# Mutating a minibinder against a bacterial transcriptional regulator

The target was a bacterial transcriptional regulator.

Target sequence: MADKKIVDEIHKIANRRGNGQLRREIWADQYGVVTRYNLAYINHRLSQGDNGRVIGYDNAHGFHHRHYLGGIEAVDFISFEQIEDCFQKDWTSLRRN

Starting binder: NREEREARERRLFKKVAAYREQLSEVEDDDEKTRIAAHLLAALLRLGEKGKAMAEKVSAFLQQ

Backbone model:
């Protein structure tokens, strides 16, 4: 059963709100359960590497991980909702730099 | 199954309602941005049912 990409969006953030953009790619199965995701905050003023990715969460390569300024660390997966909450906390905090 | 999808959809609508209320009550612009980002994420999970509001919230984040 092929999963379906249910979100494929880019959303720009105003300069006064921190600048940059949010990239979201989310795949789900026939029951709506998220099976694959790529969440990224891109801001070329805050990151020179990794194509501007300041913070990101994805589960490529068989594990859940967090990208932070070119570094990578495994993260514990509880739910996609928790991953999304972590992503929101991270980028809204980092945008102030 | 359909029941699980509908239950998830109901939870998402509850989140949307809560974030909309929070957004209307908060005056701090940094907090508005944080809440709007959460609201956008929930709306995107609702697909077509959330699309119109997601566009409005996305526009807010660009201003």
């Amino acid at each position: 059963m092929a999963d379906k990409k249910i979100v494929d969006e880019i959303h720009k953030i105003a300069n006064r709100r921190g600048n940059g953009q949010l990239r979201r790619e989310i795949w789900a199965d026939q029951y709506g359960v998220v099976t694959r995701y790529n969440l990224a905050y891109i801001n070329h003023r805050l990151s020179q590497g990794d194509n501007g990715r300041v913070i990101g969460y994805d589960n490529a390569h068989g594990f859940h991980h967090r990208h932070y300024l070119g570094g990578i660390e495994a993260v514990d997966f509880i739910s996609f909702e928790q991953i999304e909450d972590c992503f929101q906390k991270d980028w809204t905090s980092l945008r102030r730099n | 199954n359909r029941e699980e999808r509908e239950a998830r959809e109901r939870r998402l609508f509850k989140k949307v309602a809560a974030y909309r209320e929070q957004l209307s009550e908060v005056e701090d612009d940094d907090e508005k941005t944080r809440i709007a980002a959460h609201l956008l994420a929930a709306l995107l999970r609702l697909g077509e049912k959330g699309k119109a509001m997601a566009e409005k919230v996305s526009a807010f984040l660009q201003q």

All structures and binding outcomes here were predicted by computation, and none was measured.

## T33D, A41E and Q62W

In the starting binder, T33 hydrogen-bonded to target R17 and touched target R95, while A41 and Q62 rested against target E84 and K12, respectively. With T33D, A41E and Q62W, predicted affinity was greatly lowered.

No reliable pose emerged. Glutamate at 41 may have been repelled by target E84. The starting design remained the current lead.

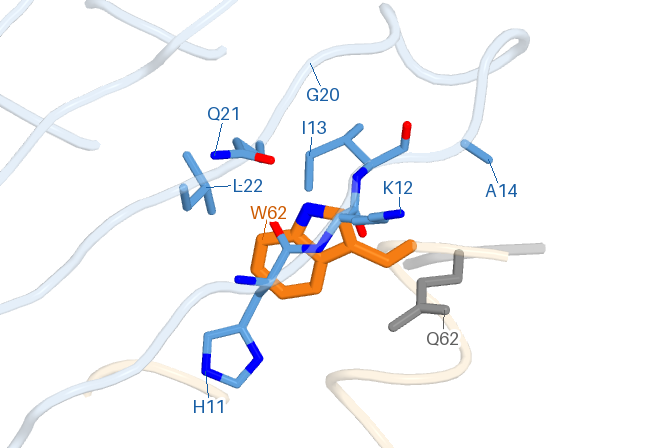
Q62W overlaid on the earlier pose near target K12 and I13, with the old side chain gray, the new one orange and target residues blue. These views use one predicted model apiece and draw its polar contacts as dashes; the description keeps to bonds found in a majority of the models.

## A37Y and Q63Y

Binder A37 lay against target W91, and Q63 made a backbone hydrogen bond to target R16. After A37Y and Q63Y, the mutant showed a large loss in predicted affinity.

Its position on the target was uncertain. Tyrosine may have been too large for the space that alanine occupied.

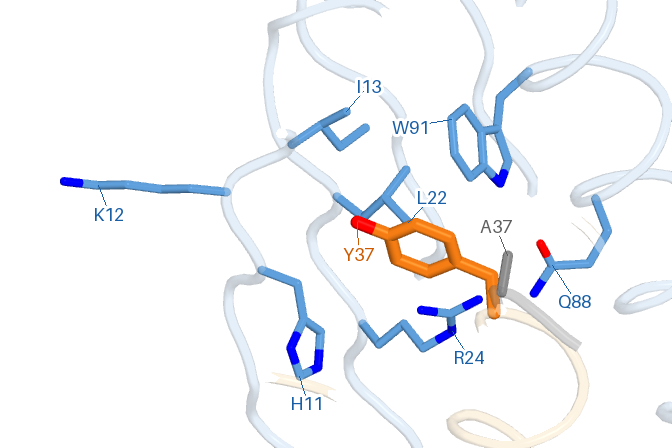
A37Y near target R24, Q88 and W91.

## R8V, T33V and R45K

Binder R8 hydrogen-bonded to the target's Y31 backbone and T33 to target R17, while R45 touched target F80. With R8V, T33V and R45K, the complex was expected to form less readily.

V8 made no lasting contact, V33 kept its packing but lost the hydrogen bond, and K45 paired with target E84. Valine's side chain cannot hydrogen-bond, which plausibly contributed.

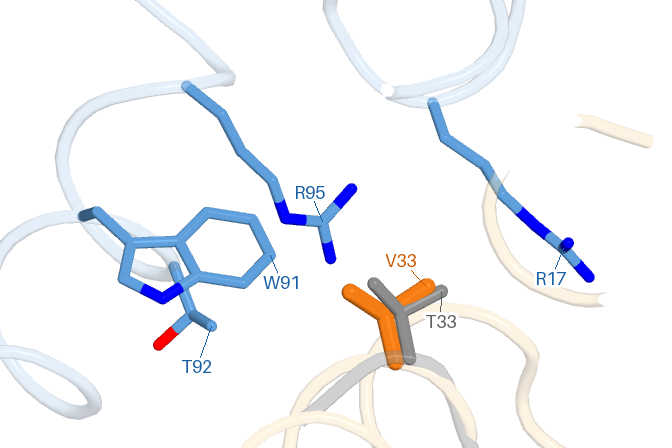
T33V among target R17, W91 and R95.

## A41Y and L44H

On binder helix 2, A41 touched target E84, and L44 covered target strand residues V7, E9 and H11. With A41Y and L44H in place, modelled binding was far weaker than for the current lead.

No dependable pose was found. Crowding at 41 and added polarity at 44 were both possible causes.

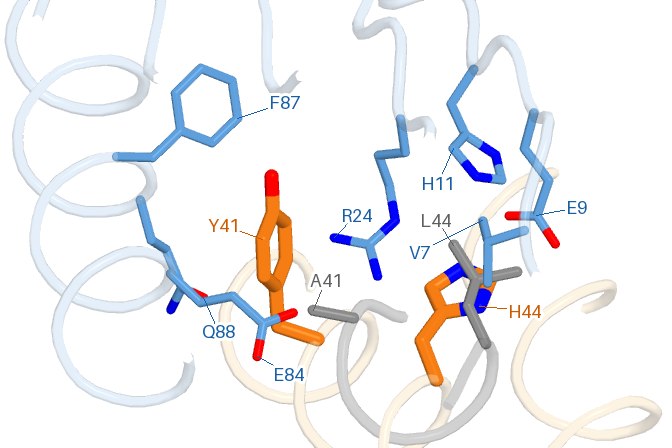
L44H and A41Y near target V7, E9, H11 and E84.

## N1S, E4R and R8N

Binder N1 grazed target Y31, E4 had no stable partner, and R8 hydrogen-bonded to the target's Y31 backbone. Incorporating N1S, E4R and R8N boosted predicted affinity, and this mutant became the current lead.

S1 made a backbone hydrogen bond to target Y31, R4 lay against that tyrosine, and N8 bonded to the target's G32 backbone. Binder R11 also gained a salt bridge to target E81. A better hold on the target loop probably helped, though no mutation was tested alone.

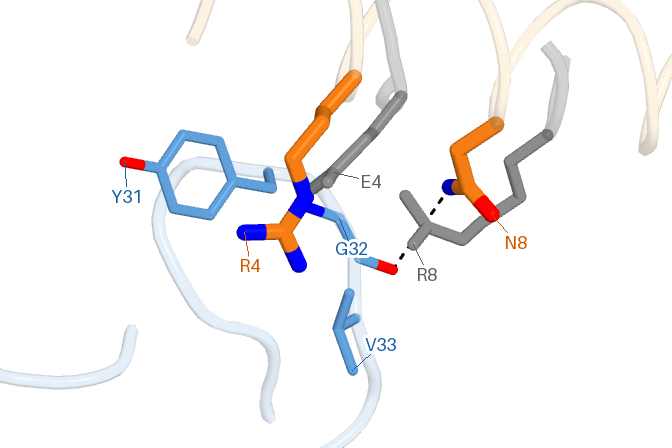
R8N and E4R beside target Y31, G32 and V33.

## R4F, A41Q and L61Y

Binder R4 touched target Y31 and A41 touched target E84. L61 lay against target I13 and shared a backbone hydrogen bond with target A14. Once R4F, A41Q and L61Y were made, binding was predicted to be much poorer.

The mutant could not be placed reliably. An enlarged residue 41 was again a suspect, as were the new aromatic rings.

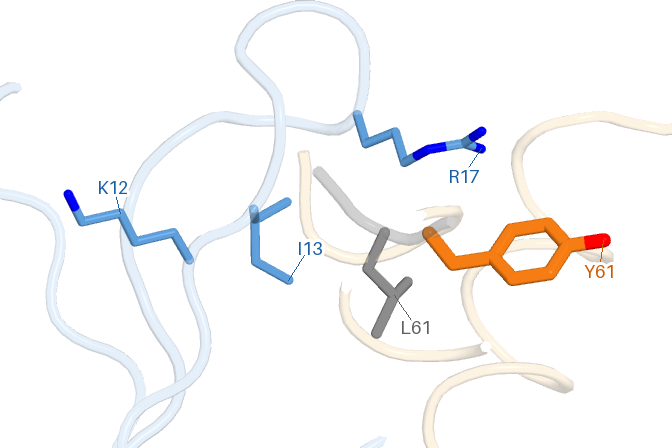
L61Y overlaid on the earlier pose near target K12, I13 and R17.

## R5M, D30Y and T33Y

Binder R5 touched target Y31, D30 formed salt bridges with target R95 and R96, and T33 hydrogen-bonded to target R17. R5M, D30Y and T33Y sharply lowered computed affinity.

No trustworthy pose resulted. Bulky tyrosines probably suited this arginine-rich patch less well than an acid and a small hydroxyl-bearing residue.

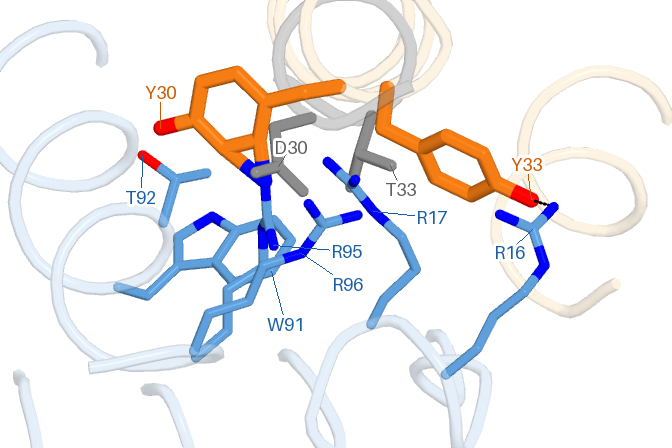
D30Y and T33Y near target R17, R95 and R96.

## R11G and K15R

Binder R11 formed a salt bridge with target E81, which binder K15 only brushed. After R11G and K15R, predicted affinity was about level with the current lead, which was kept.

G11 lost the salt bridge and R15 took it over. A positive charge one helical turn away could apparently do the same job.

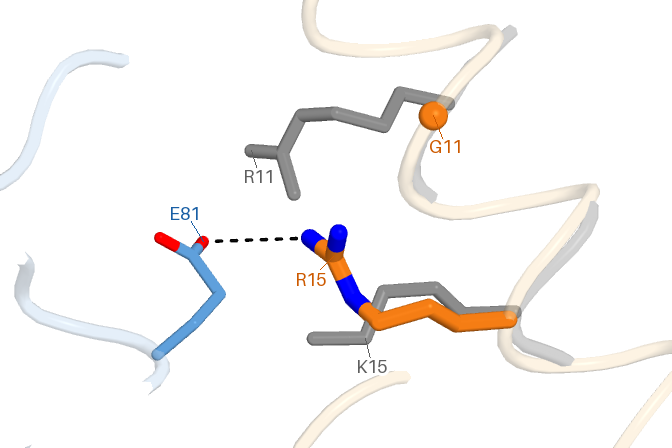
K15R and R11G beside target E81.

## A41G and Q63N

Binder A41 rested on target E84, and Q63 made backbone hydrogen bonds to target R16 and R17. With A41G and Q63N, the complex was expected to form more readily, and both mutations were carried forward.

G41 only skimmed target R24 and E84, and N63 kept the bond to target R16. Binder K15 gained a salt bridge to target E84, and R45 reached target I26, although some packing against target W91 and R95 was lost. Glycine usually destabilizes a helix, but removing a methyl group may have let this one settle better. The share due to Q63N was unresolved.

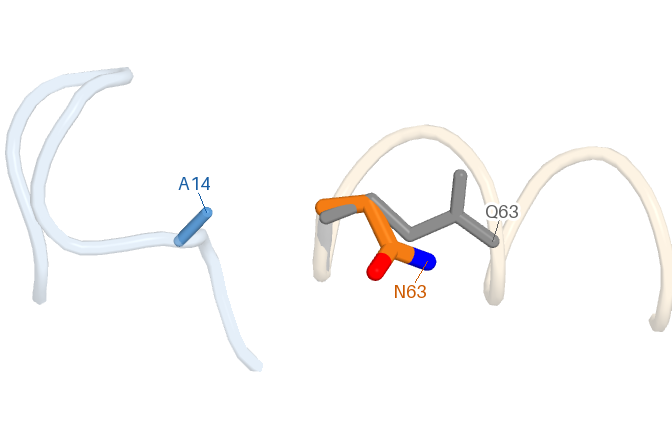
Q63N near target A14.

## S1K, N8R and Q62V

Binder S1 hydrogen-bonded to target Y31, N8 now only grazed that loop, and Q62 touched target K12. With S1K, N8R and Q62V in place, predicted binding was weaker.

R8 bonded to the target's Y31 backbone, but K1 and R4 lost their hold on that residue. V62 still touched target K12. Restoring the long arginine may have disturbed neighboring contacts with the loop.

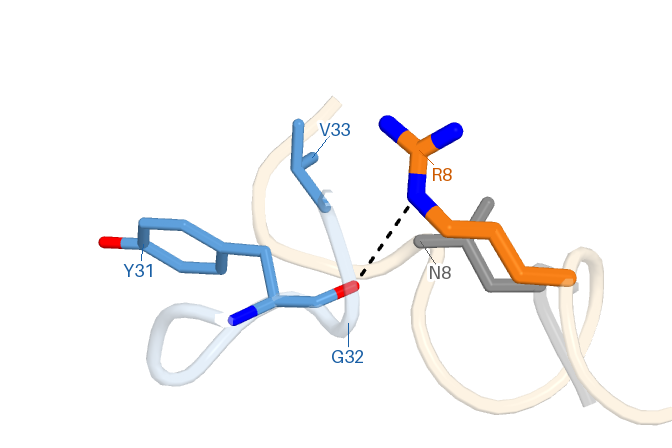
N8R beside target Y31, G32 and V33.

## L44F and L61T

Binder L44 lay against target V7 and E9, and L61 against target I13. Incorporating L44F and L61T reduced computed affinity.

F44 kept the same partners. T61 retained the backbone bond to target A14 but left target I13 and hydrogen-bonded to target H11. The new polar contact may not have repaid the lost hydrophobic packing.

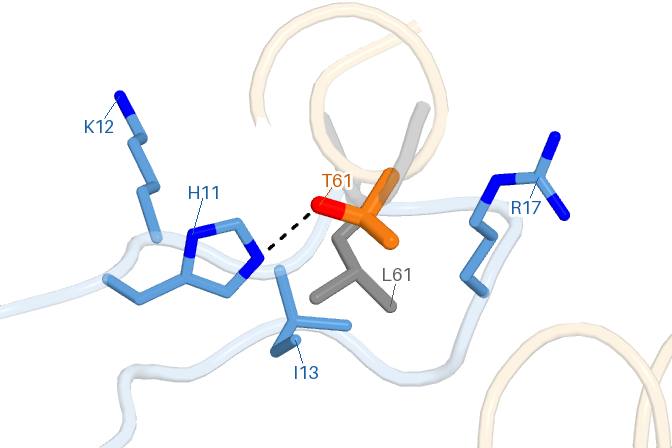
L61T near target H11 and I13.

## R45K and Q62M

Binder R45 lay across target I26 and F80 and paired with target E81, while Q62 touched target K12. Once R45K and Q62M were made, binding was predicted to be far poorer.

M62 kept its partner. K45 lost target I26 and moved its salt bridge to target E84, which binder K15 no longer bridged. Lysine preserved the charge, but perhaps not the reach and packing surface of arginine.

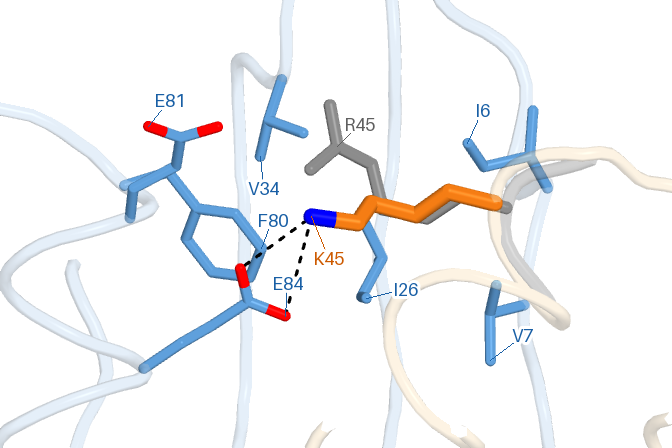
R45K among target I26, F80, E81 and E84.

## S1N and L44I

Binder S1 made a backbone hydrogen bond to target Y31, and L44 contacted target V7 and E9. S1N and L44I greatly lowered predicted affinity.

N1 lost the hydrogen bond, and I44 exchanged target E9 for target R24. Isoleucine branches closer to the backbone than leucine and may have fitted poorly, though the contacts did not fully explain so large a loss.

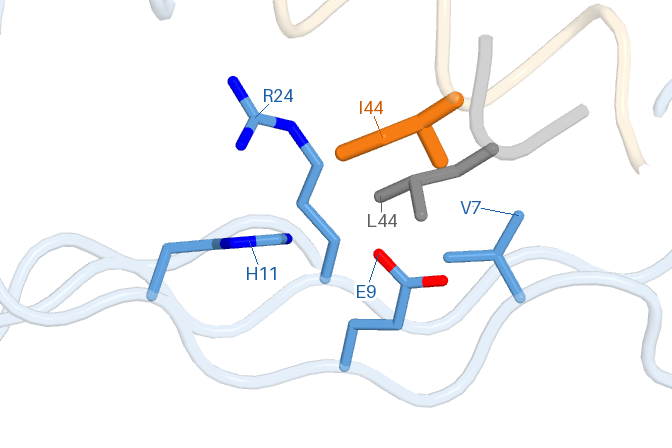
L44I near target V7, E9 and R24.

## R4S, R45I and F60W

Binder R4 touched target Y31, R45 engaged target I26, F80 and E81, and F60 contacted target R17. After R4S, R45I and F60W, the mutant showed a loss in predicted affinity.

S4 scarcely reached the tyrosine, I45 kept its packing without the salt bridge, and W60 preserved the old contacts. Binder T33 also lost its hydrogen bond to target R17. Replacing the arginines with shorter, neutral residues probably contributed.

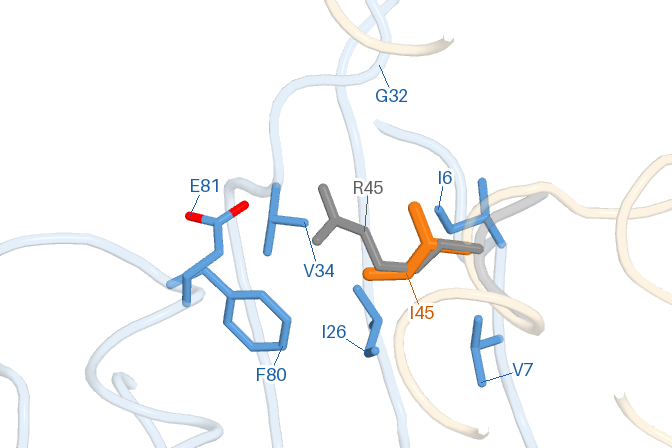
R45I among target I26, F80 and E81.

## R5F, R34L and R45Y

Binder R5 touched target Y31, R34 lay along target Q88, K89 and T92, and R45 engaged target I26, F80 and E81. With R5F, R34L and R45Y, the complex was expected to form far less readily.

F5 merely brushed target G32, L34 kept only target T92, and Y45 only target F80. These more hydrophobic side chains apparently could not reproduce arginine's extended contacts.

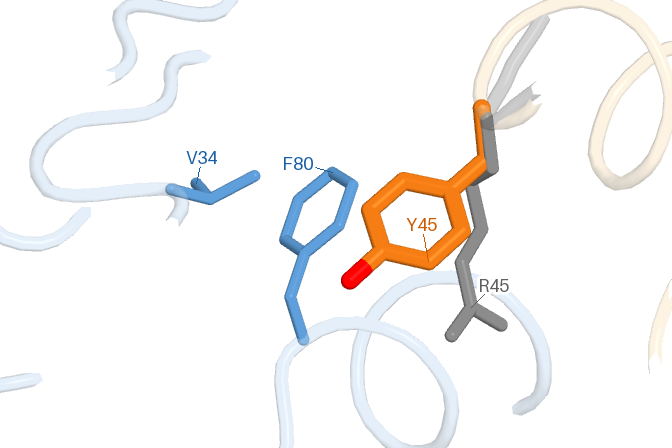
R45Y near target V34 and F80, with the old binder overlaid on the new pose.

## R34Y and L40K

Binder R34 contacted target Q88, K89 and T92, and L40 rested on target H11. With R34Y and L40K in place, modelled binding was far weaker.

The binder adopted a different pose, with Y34 against target H11, L22 and W91 and K40 lacking a stable partner. Either the new ring or a charge at a packing position could have disfavored the original arrangement.

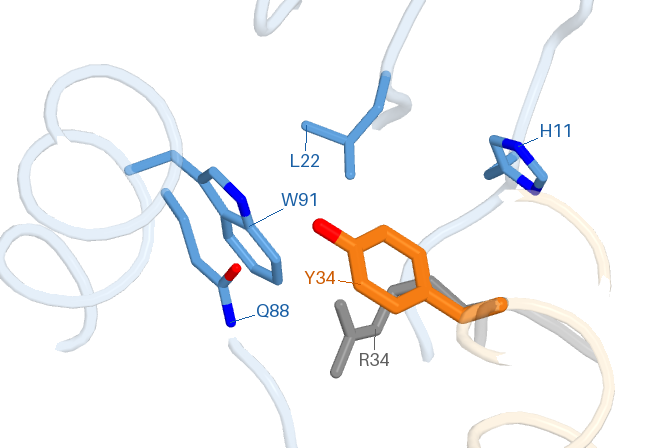
R34Y near target H11, L22 and W91, with the old binder overlaid on the new pose.

## R34D and H38K

Binder R34 spanned target Q88, K89 and T92, and H38 touched target D85 and Q88. Incorporating R34D and H38K left predicted affinity about the same, and the current lead stayed.

D34 formed salt bridges with target R95 and R96, and K38 still touched target Q88. The charge reversal was probably tolerated because aspartate found new partners.

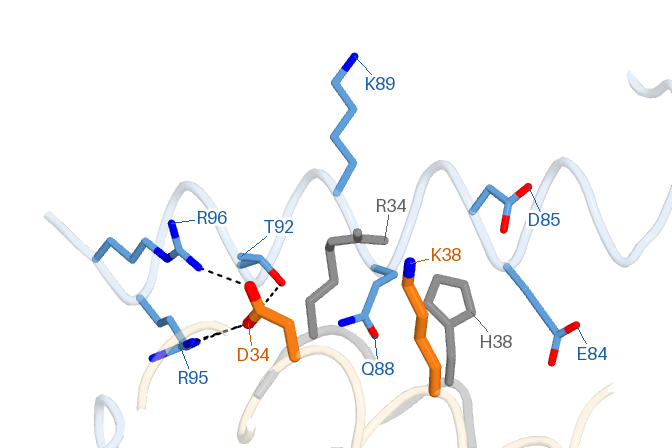
R34D and H38K near target Q88, R95 and R96.

## D29M, H38N and A42F

Binder D29 formed salt bridges with target R16 and R17, H38 touched target D85 and Q88, and A42 had no consistent contact. Once D29M, H38N and A42F were made, binding was predicted to be better, and this mutant became the current lead.

M29 lay against target R16, N38 against target Q88 and F42 against target E81. Binder R34 gained a salt bridge to target D85, and R45 reached target V34. These gains may together have outweighed the salt bridges lost at binder positions 15 and 29.

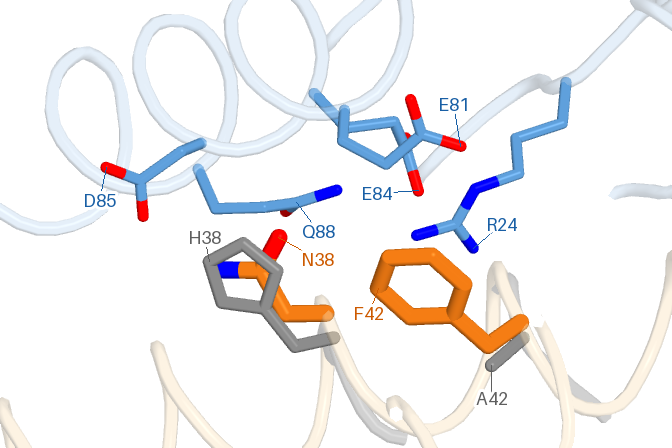
H38N and A42F near target E81, D85 and Q88.

## R4K, R5E and G41I

Binder R4 and R5 lay against target Y31, and G41 skimmed target R24 and E84. R4K, R5E and G41I greatly lowered predicted affinity relative to the current lead.

No reliable pose emerged. Crowding at 41 would fit every earlier enlargement there, although the arginine replacements could also have mattered.

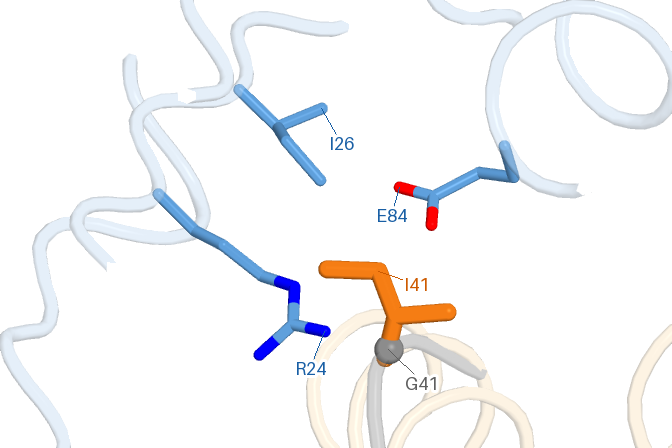
G41I near target R24, I26 and E84.

## The final design and what the target wanted

The best design carried N1S, E4R, R8N, D29M, H38N, A41G, A42F and Q63N. It was predicted to bind far better than the starting binder, with a confidently modelled interface.

Final binder: SRERREANERRLFKKVAAYREQLSEVEDMDEKTRIAANLLGFLLRLGEKGKAMAEKVSAFLQN

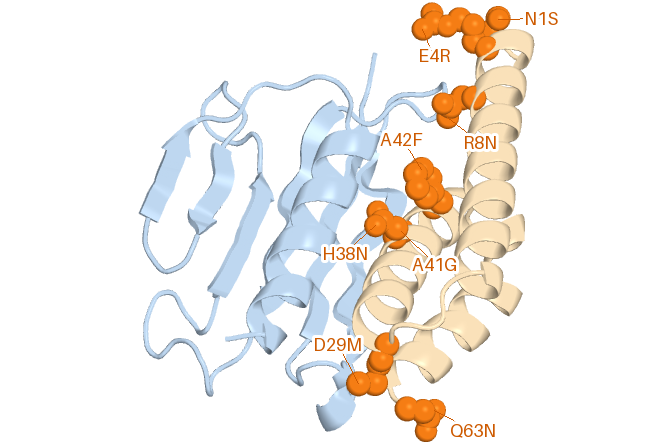
The final complex, with the target pale blue, the binder pale orange and side chains that differ from the start as orange spheres.

Because mutations always came in groups, the preferences at single positions were inferences. On binder helix 2, the predictions favored glycine at 41, leucines at 40 and 44 against the target's strands, and arginine at 45, which both packed against target I26, V34 and F80 and paired with target E81. They also favored an acid at 30 facing target R95 and R96, threonine at 33 bonding to target R17, and the combination of M29, N38 and F42. Position 34 accepted either arginine or aspartate.

At the binder's ends, the predictions favored S1, R4, R5 and N8 around the target's Y31 loop, and leucine at 61 against target I13. Binder residues 60, 61 and 63 added backbone hydrogen bonds to target R17, A14 and R16, respectively. A positive charge at 11 or 15 suited target E81.

The predictions argued most consistently against anything larger than alanine at binder position 41. They also disfavored mutants with tyrosine at 30, 33, 34 or 37, and every mutant that replaced L44 or R45, even with residues as similar as isoleucine and lysine.